# An antibody against a Bdellovibrio helix-turn-helix protein

A lysine stands out from one helix of the target site, offering both a charged tip and a long, greasy stem. The target is an HTH cro/C1-type domain-containing protein from Bdellovibrio, possibly just one domain of it, and the binder is an antibody Fv. Nothing here has been tested at the bench: all structures and effects on binding are model predictions.

Target sequence: MRITGASQLAEEVRKIRKEQGITSEKLGQYADLSRYAVLNFENQKSDIKLSTLLKILKLCNIEIYIKVKSK

Starting binder: VH: QVQLVESGPEMRKPGESLKISCKTSGYKFTDYSTAWVRQLPGKGLQWMGIIDPELSIKRYHPSVQGHVTMSTDSSLTTAYLQWSSLKASDTGIYYCARELNEYSILSGFDSWGQGTLVTVSS VL: DIQLTQSPDSLAVSLGERATINCKSSQSLYYKLLNRNFLAWYQHKSGQPPKLLFFWASTRASGVSDRFSGSGSGTDFTLTIDNLQAEDVALYYCQHYYLLEINFGQGTKLEIK

H: and L: mark the binder's heavy and light chains, each numbered sequentially, and unprefixed residues belong to the target, including that lysine, Lys58. Each candidate is built on the running best and compared with it.

## CDR-H2 and the target's helices

Q: Does binding survive H:I57W intact?

A: No, it is predicted to weaken. H:Ile57 in CDR-H2 packs against Lys55, Lys58 and Leu59. The tryptophan candidate has no reliable pose, so crowding by the larger ring is only a guess.

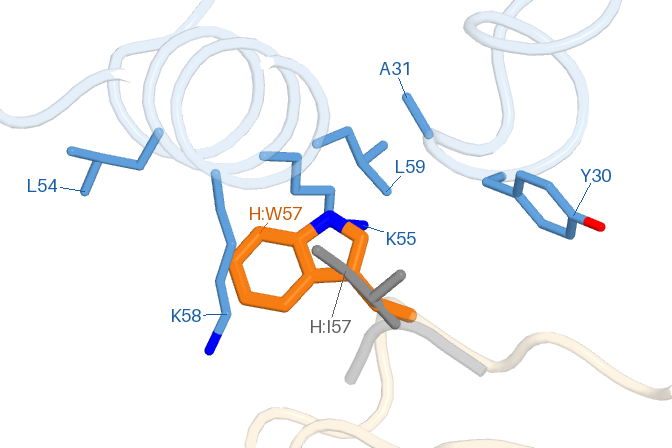
H:I57W overlaid on the earlier pose near Lys55, Lys58 and Leu59, with the old side chain gray, the new one orange and target residues blue. Only one of the repeated predictions is pictured each time, with dashes for its possible hydrogen bonds; the description keeps to bonds found in a majority of the models.

Q: How do H:K58R and L:L33F rate as modifications?

A: Neutral, most likely, so neither is kept. Both basic side chains at H:58 only graze Tyr30, and phenylalanine in CDR-L1 covers Ile16 and Glu19 as leucine does.

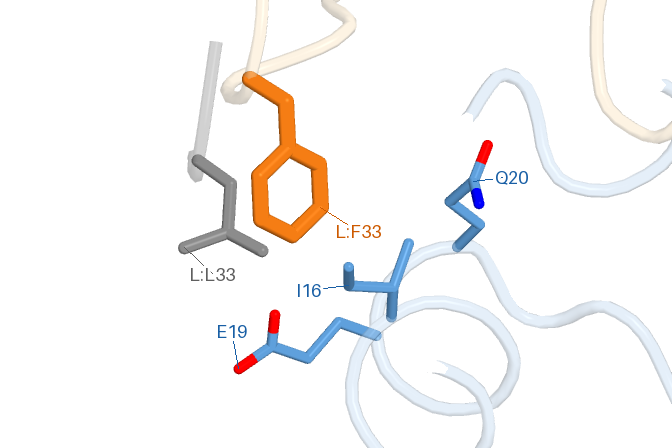
L:L33F beside Ile16, Glu19 and Gln20.

Q: Are H:D52Q and H:R59F harmful or helpful to the complex?

A: Harmful, the model predicts, and it cannot place the candidate confidently. Glutamine lacks the charge behind H:Asp52's salt bridge to Lys58, while phenylalanine replaces an arginine lying against Tyr30 and Leu59. Either could be responsible.

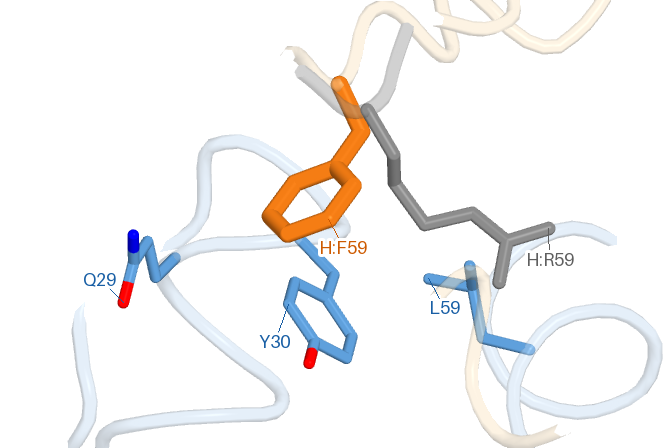
H:R59F near Gln29, Tyr30 and Leu59.

## CDR-L3 and neighbouring loops

Q: How does the candidate with H:S104A, L:L99Y and L:E101G fare?

A: It is predicted to fare worse, with an uncertain pose. H:Ser104 brushes Asn61, L:Leu99 rests on Gly21, and L:Glu101 pairs with Lys26. Glycine cannot make that salt bridge, which is one plausible cost.

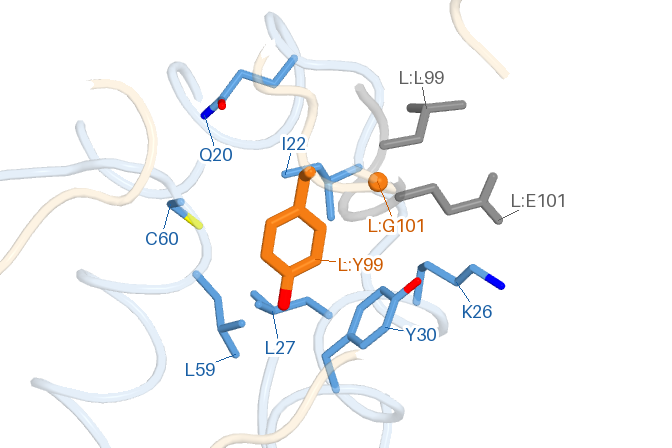
L:L99Y and L:E101G near Gln20, Ile22 and Lys26.

Q: What's the verdict on L:Y31L, L:Y98K and L:L100Y?

A: Unfavourable, with weaker predicted binding and no dependable pose. L:Tyr31 covers Glu19 and Gln20, and L:Tyr98 skims Gln20. L:Leu100 nestles among Ile22, Lys26, Tyr30 and Leu59, where tyrosine may be too bulky.

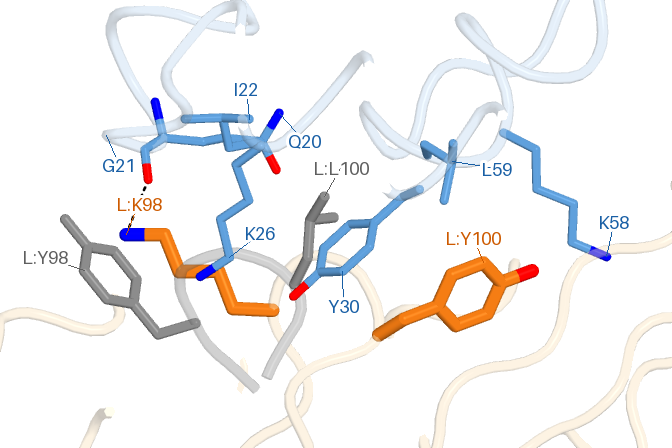
L:L100Y and L:Y98K near Gln20, Ile22, Tyr30 and Leu59.

Q: Does binding survive H:D52E, H:L55W and H:I57M intact?

A: No, it is expected to weaken, and the pose is again doubtful. The original residues all meet Lys58, with H:Leu55 also against Leu54 and Lys55. Longer or larger replacements may spoil their combined fit, even with the acid's charge preserved.

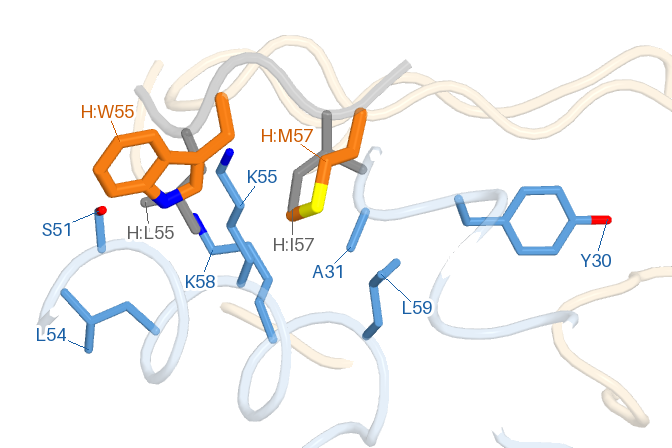
H:I57M and H:L55W near Leu54, Lys55, Lys58 and Leu59.

## The light chain and the target's Gly21 loop

Q: How does L:Y31N rate as a modification?

A: Beneficial, most likely, and it joins the running best. Tyrosine packs on Glu19 and Gln20, whereas asparagine only grazes Gln20, and L:Leu33 now reaches Gln20 too. The smaller side chain may let CDR-L1 settle more comfortably.

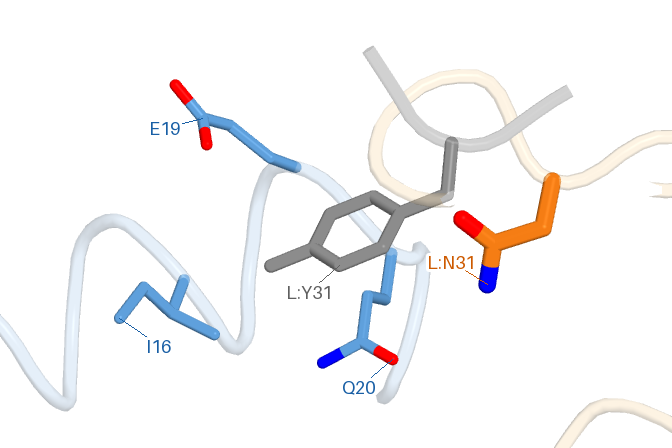
L:Y31N beside Ile16, Glu19 and Gln20.

Q: Are L:N35K and L:L99N harmful or helpful?

A: Very helpful, by prediction, and both are kept. Where L:Leu99 simply rests on Gly21, asparagine hydrogen-bonds to Thr23's backbone and side chain and packs on Lys26. L:Glu101 also gains packing against Lys26. L:35 makes no lasting contact either way, so the new amide is the likelier cause, though it is not tested alone.

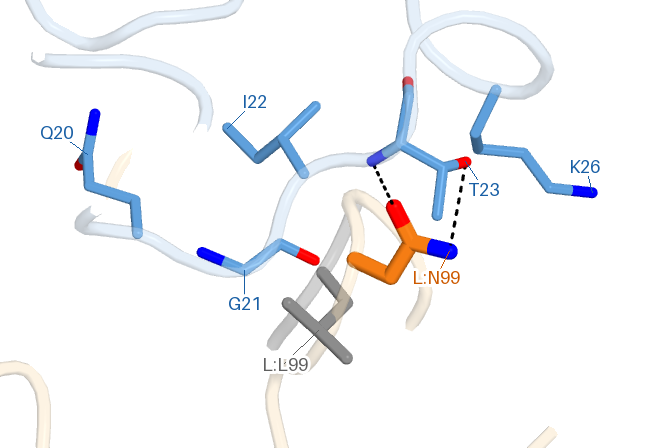
L:L99N beside Gly21, Thr23 and Lys26.

Q: How does L:Y98F fare against the running best?

A: About equally in the model, so it is not adopted here. Without the hydroxyl, the ring packs more firmly on Gly21, but H:Ile105 loses its packing on Asn61. The changes may cancel.

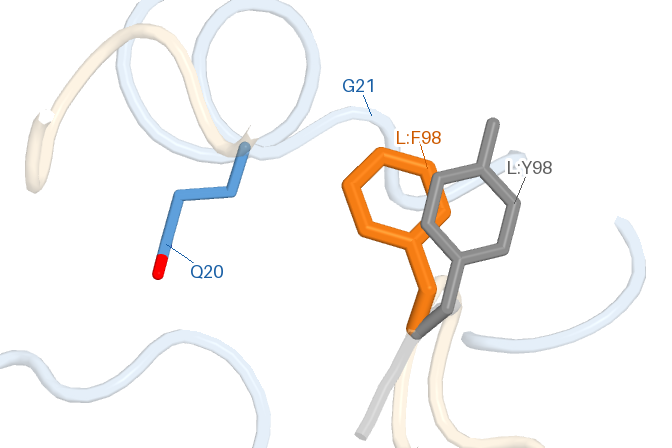
L:Y98F beside Gln20 and Gly21.

Q: What's the verdict on L:L34Y and L:R36K?

A: Favourable: predicted binding improves, and both carry forward. Tyrosine keeps leucine's light touch on Gln20 and also brushes Asn61, while L:36 has no steady contact before or after. The gain may be indirect, since L:Lys32 forms a backbone-to-backbone hydrogen bond with Glu19 as L:Leu33 leaves Ile16.

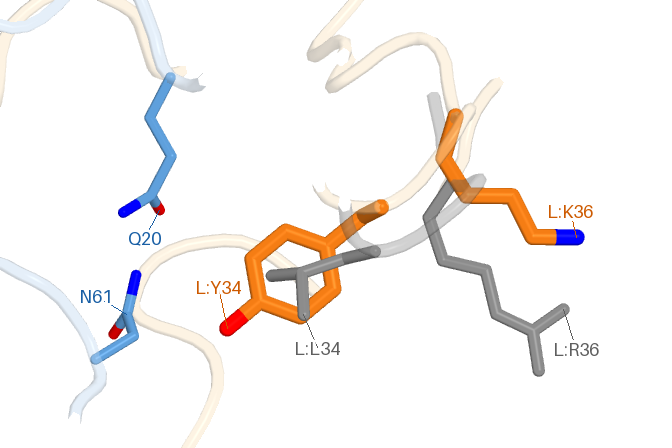
L:L34Y and L:R36K with Gln20 and Asn61.

Q: Does binding survive H:I105P, L:N31F and L:N99L intact?

A: No, it is predicted to weaken sharply. Proline packs on Asn61 more than isoleucine does, but L:Phe31 loses Gln20. L:Leu99 shifts to Gln20, Ile22 and Asn61 and cannot hydrogen-bond to Thr23. Losing those bonds, along with L:Lys32's bond to Glu19, probably outweighs the new contacts.

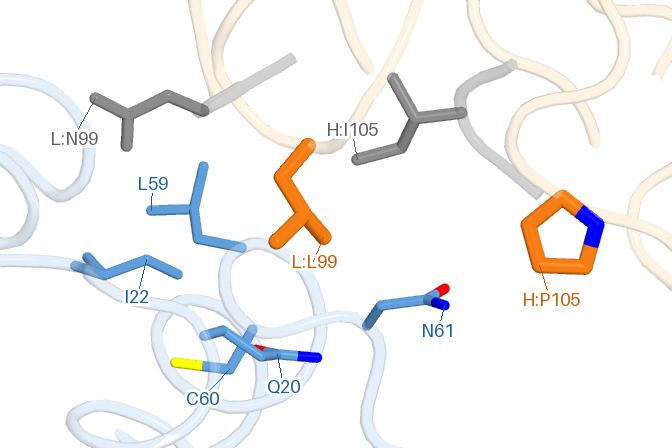
L:N99L and H:I105P near Gln20, Ile22 and Asn61, with the old binder laid onto the new pose.

Q: How do L:Y30F, L:Y34N and L:N99P rate?

A: Very harmful, most likely. L:30 has no steady contact either way, and L:Asn34 falls short of Gln20 and Asn61. Proline packs on Ile22 but has no polar side chain for Thr23, a likely cost. The backbone bond to Glu19 also goes.

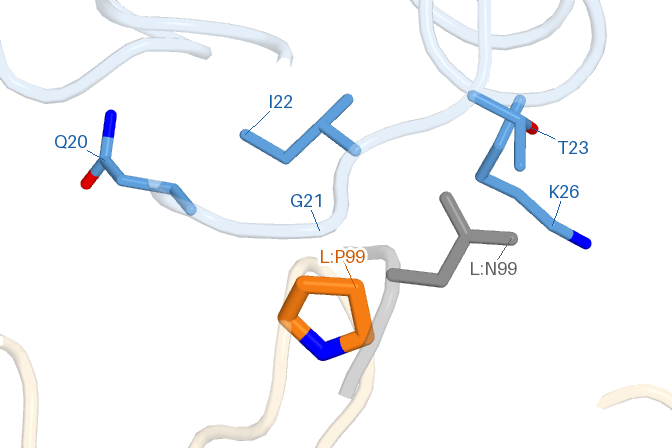
L:N99P near Ile22, Thr23 and Lys26.

## Heavy and light loops across the site

Q: Are H:E102N, H:Y103R and L:L33Y harmful or helpful?

A: Very harmful, the model suggests. In CDR-H3, H:Glu102 forms a salt bridge with Lys58, despite lying near the like-charged Glu63, and H:Tyr103 packs on Glu63. Neither replacement holds a contact. L:Tyr33 trades Gln20 for Ile16, and the backbone bond to Glu19 is lost, so the blame may be shared.

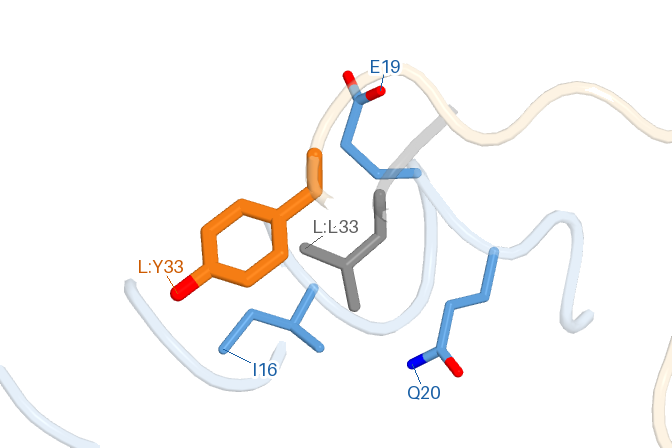
L:L33Y beside Ile16, Glu19 and Gln20.

Q: How does the candidate with L:L33I and L:L100R fare?

A: Far worse in the prediction. Isoleucine keeps leucine's contacts and adds Ile16. Arginine hydrogen-bonds to Gln20 and Leu59's backbone but gives up packing on Lys26 and Leu27, and a charge probably suits this greasy hollow poorly. H:Arg59 also leaves Leu59, and L:Lys32 loses its bond to Glu19.

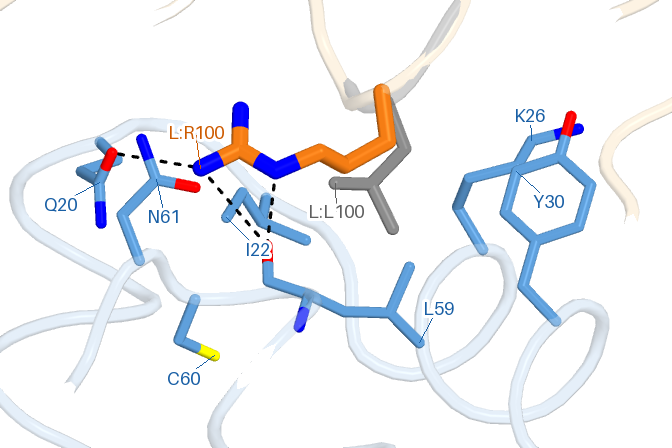
L:L100R among Gln20, Ile22, Tyr30 and Leu59.

Q: What's the verdict on H:I57M, L:N31Q and L:N99M?

A: Unfavourable, with much weaker predicted binding. H:Met57 and L:Gln31 retain their predecessors' contacts, but L:Met99 only skims Gly21, Ile22 and Lys26. The missing hydrogen bonds to Thr23, and to Glu19's backbone, are the likeliest explanation.

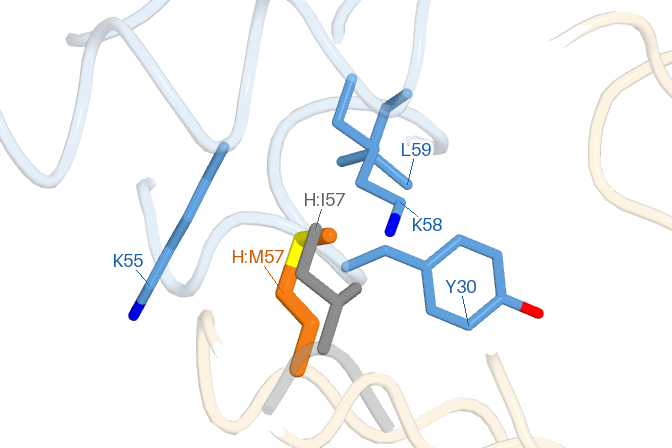
H:I57M beside Lys55, Lys58 and Leu59.

Q: Does binding survive H:L55G and L:N31F intact?

A: No, it is expected to weaken. Glycine has no side chain to replace leucine's packing on Leu54 and Lys58. Phenylalanine still meets Gln20, but the neighbouring backbone bond to Glu19 disappears, perhaps because a ring crowds the loop.

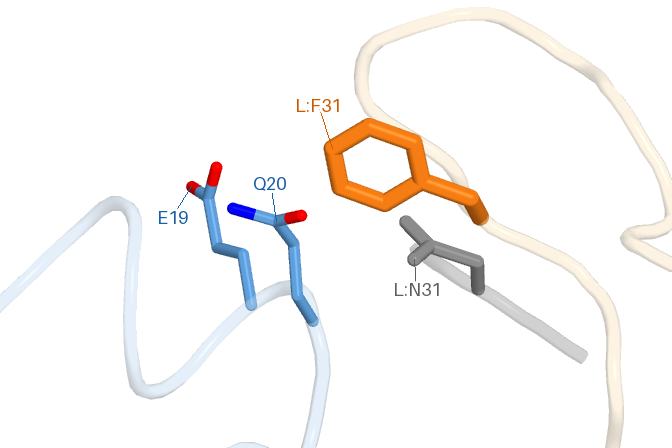
L:N31F beside Glu19 and Gln20.

Q: How do H:Y103G, H:D110E and L:Y98F rate?

A: Beneficial, most likely, and all are kept. H:Gly103 gives up tyrosine's packing on Glu63 and grazes Lys58, while H:110 has no steady contact either way. L:Phe98 packs on Gln20 and Gly21, where tyrosine only brushes Gly21. That mutation alone is neutral in an earlier background, so the contacts do not settle which change helps.

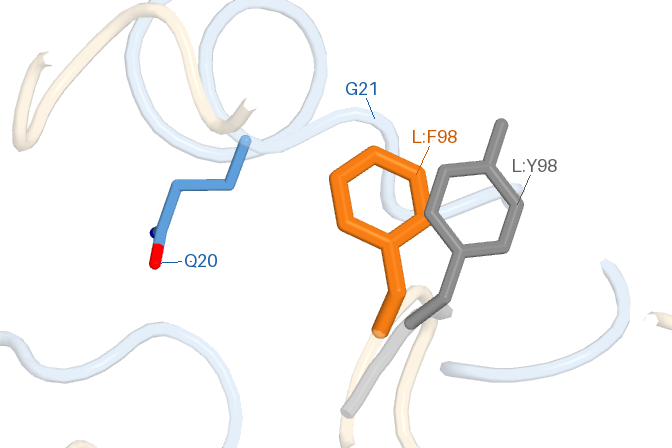
L:Y98F beside Gln20 and Gly21.

Q: Are H:D31S, H:E99N and H:L106F harmful or helpful?

A: Neither; they are predicted to be roughly neutral and are left out. H:31 in CDR-H1 and H:99 in CDR-H3 have no steady contact before or after. H:Phe106 loses leucine's faint touch on Asn61, while H:Ile105 packs there instead.

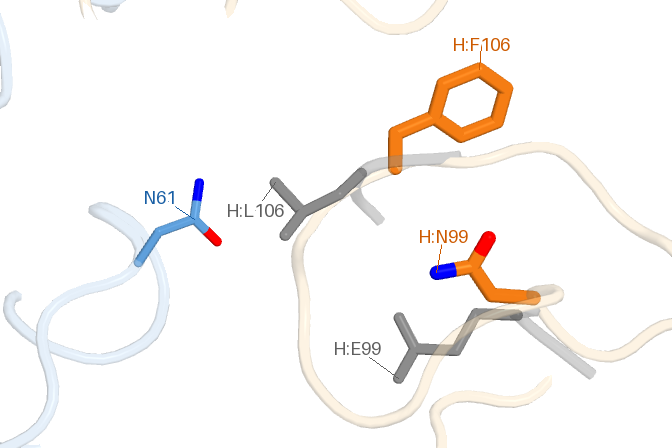
H:L106F and H:E99N with Asn61.

## What the target wants

The best design carries H:Y103G, H:D110E, L:Y31N, L:L34Y, L:N35K, L:R36K, L:Y98F and L:L99N. It is predicted to bind far better than the starting binder, and its interface is modelled with confidence.

Final binder: VH: QVQLVESGPEMRKPGESLKISCKTSGYKFTDYSTAWVRQLPGKGLQWMGIIDPELSIKRYHPSVQGHVTMSTDSSLTTAYLQWSSLKASDTGIYYCARELNEGSILSGFESWGQGTLVTVSS VL: DIQLTQSPDSLAVSLGERATINCKSSQSLYNKLYKKNFLAWYQHKSGQPPKLLFFWASTRASGVSDRFSGSGSGTDFTLTIDNLQAEDVALYYCQHYFNLEINFGQGTKLEIK

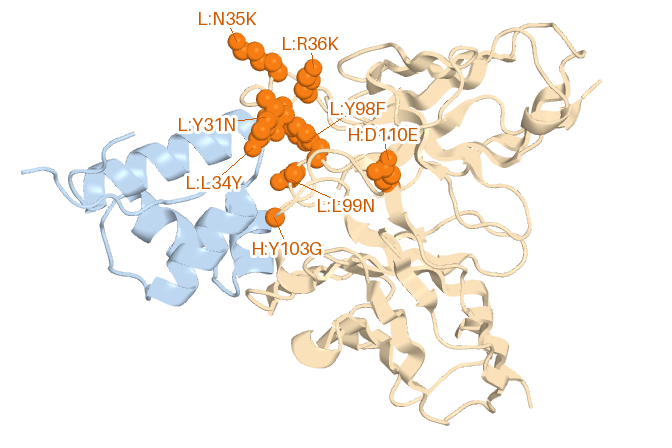
The final complex, with the target pale blue, the binder pale orange and side chains that differ from the start as orange spheres.

Around Lys58, the predictions favour acids for the charged tip, here H:Asp52 and H:Glu54, and medium-sized aliphatic side chains at H:55 and H:57 for the stem and its neighbours. H:Arg59 covers Tyr30, and H:Ser104 hydrogen-bonds to Asn61.

In CDR-L3, they favour asparagine at L:99 for Thr23 and leucine at L:100 for the hollow lined by Ile22, Leu27, Tyr30 and Leu59. L:Glu101 pairs with Lys26, as does the framework's L:Asp1. In CDR-L1, a small polar residue at L:31 is preferred, and the backbones of L:Lys32 and L:Leu33 hydrogen-bond to Glu19.

The predictions argue against tryptophan at H:57 and tyrosine at L:31. On less certain evidence from combined mutations, they also disfavour nonpolar residues at L:99, bulk or charge at L:100, and removing the acids that pair with Lys26 and Lys58.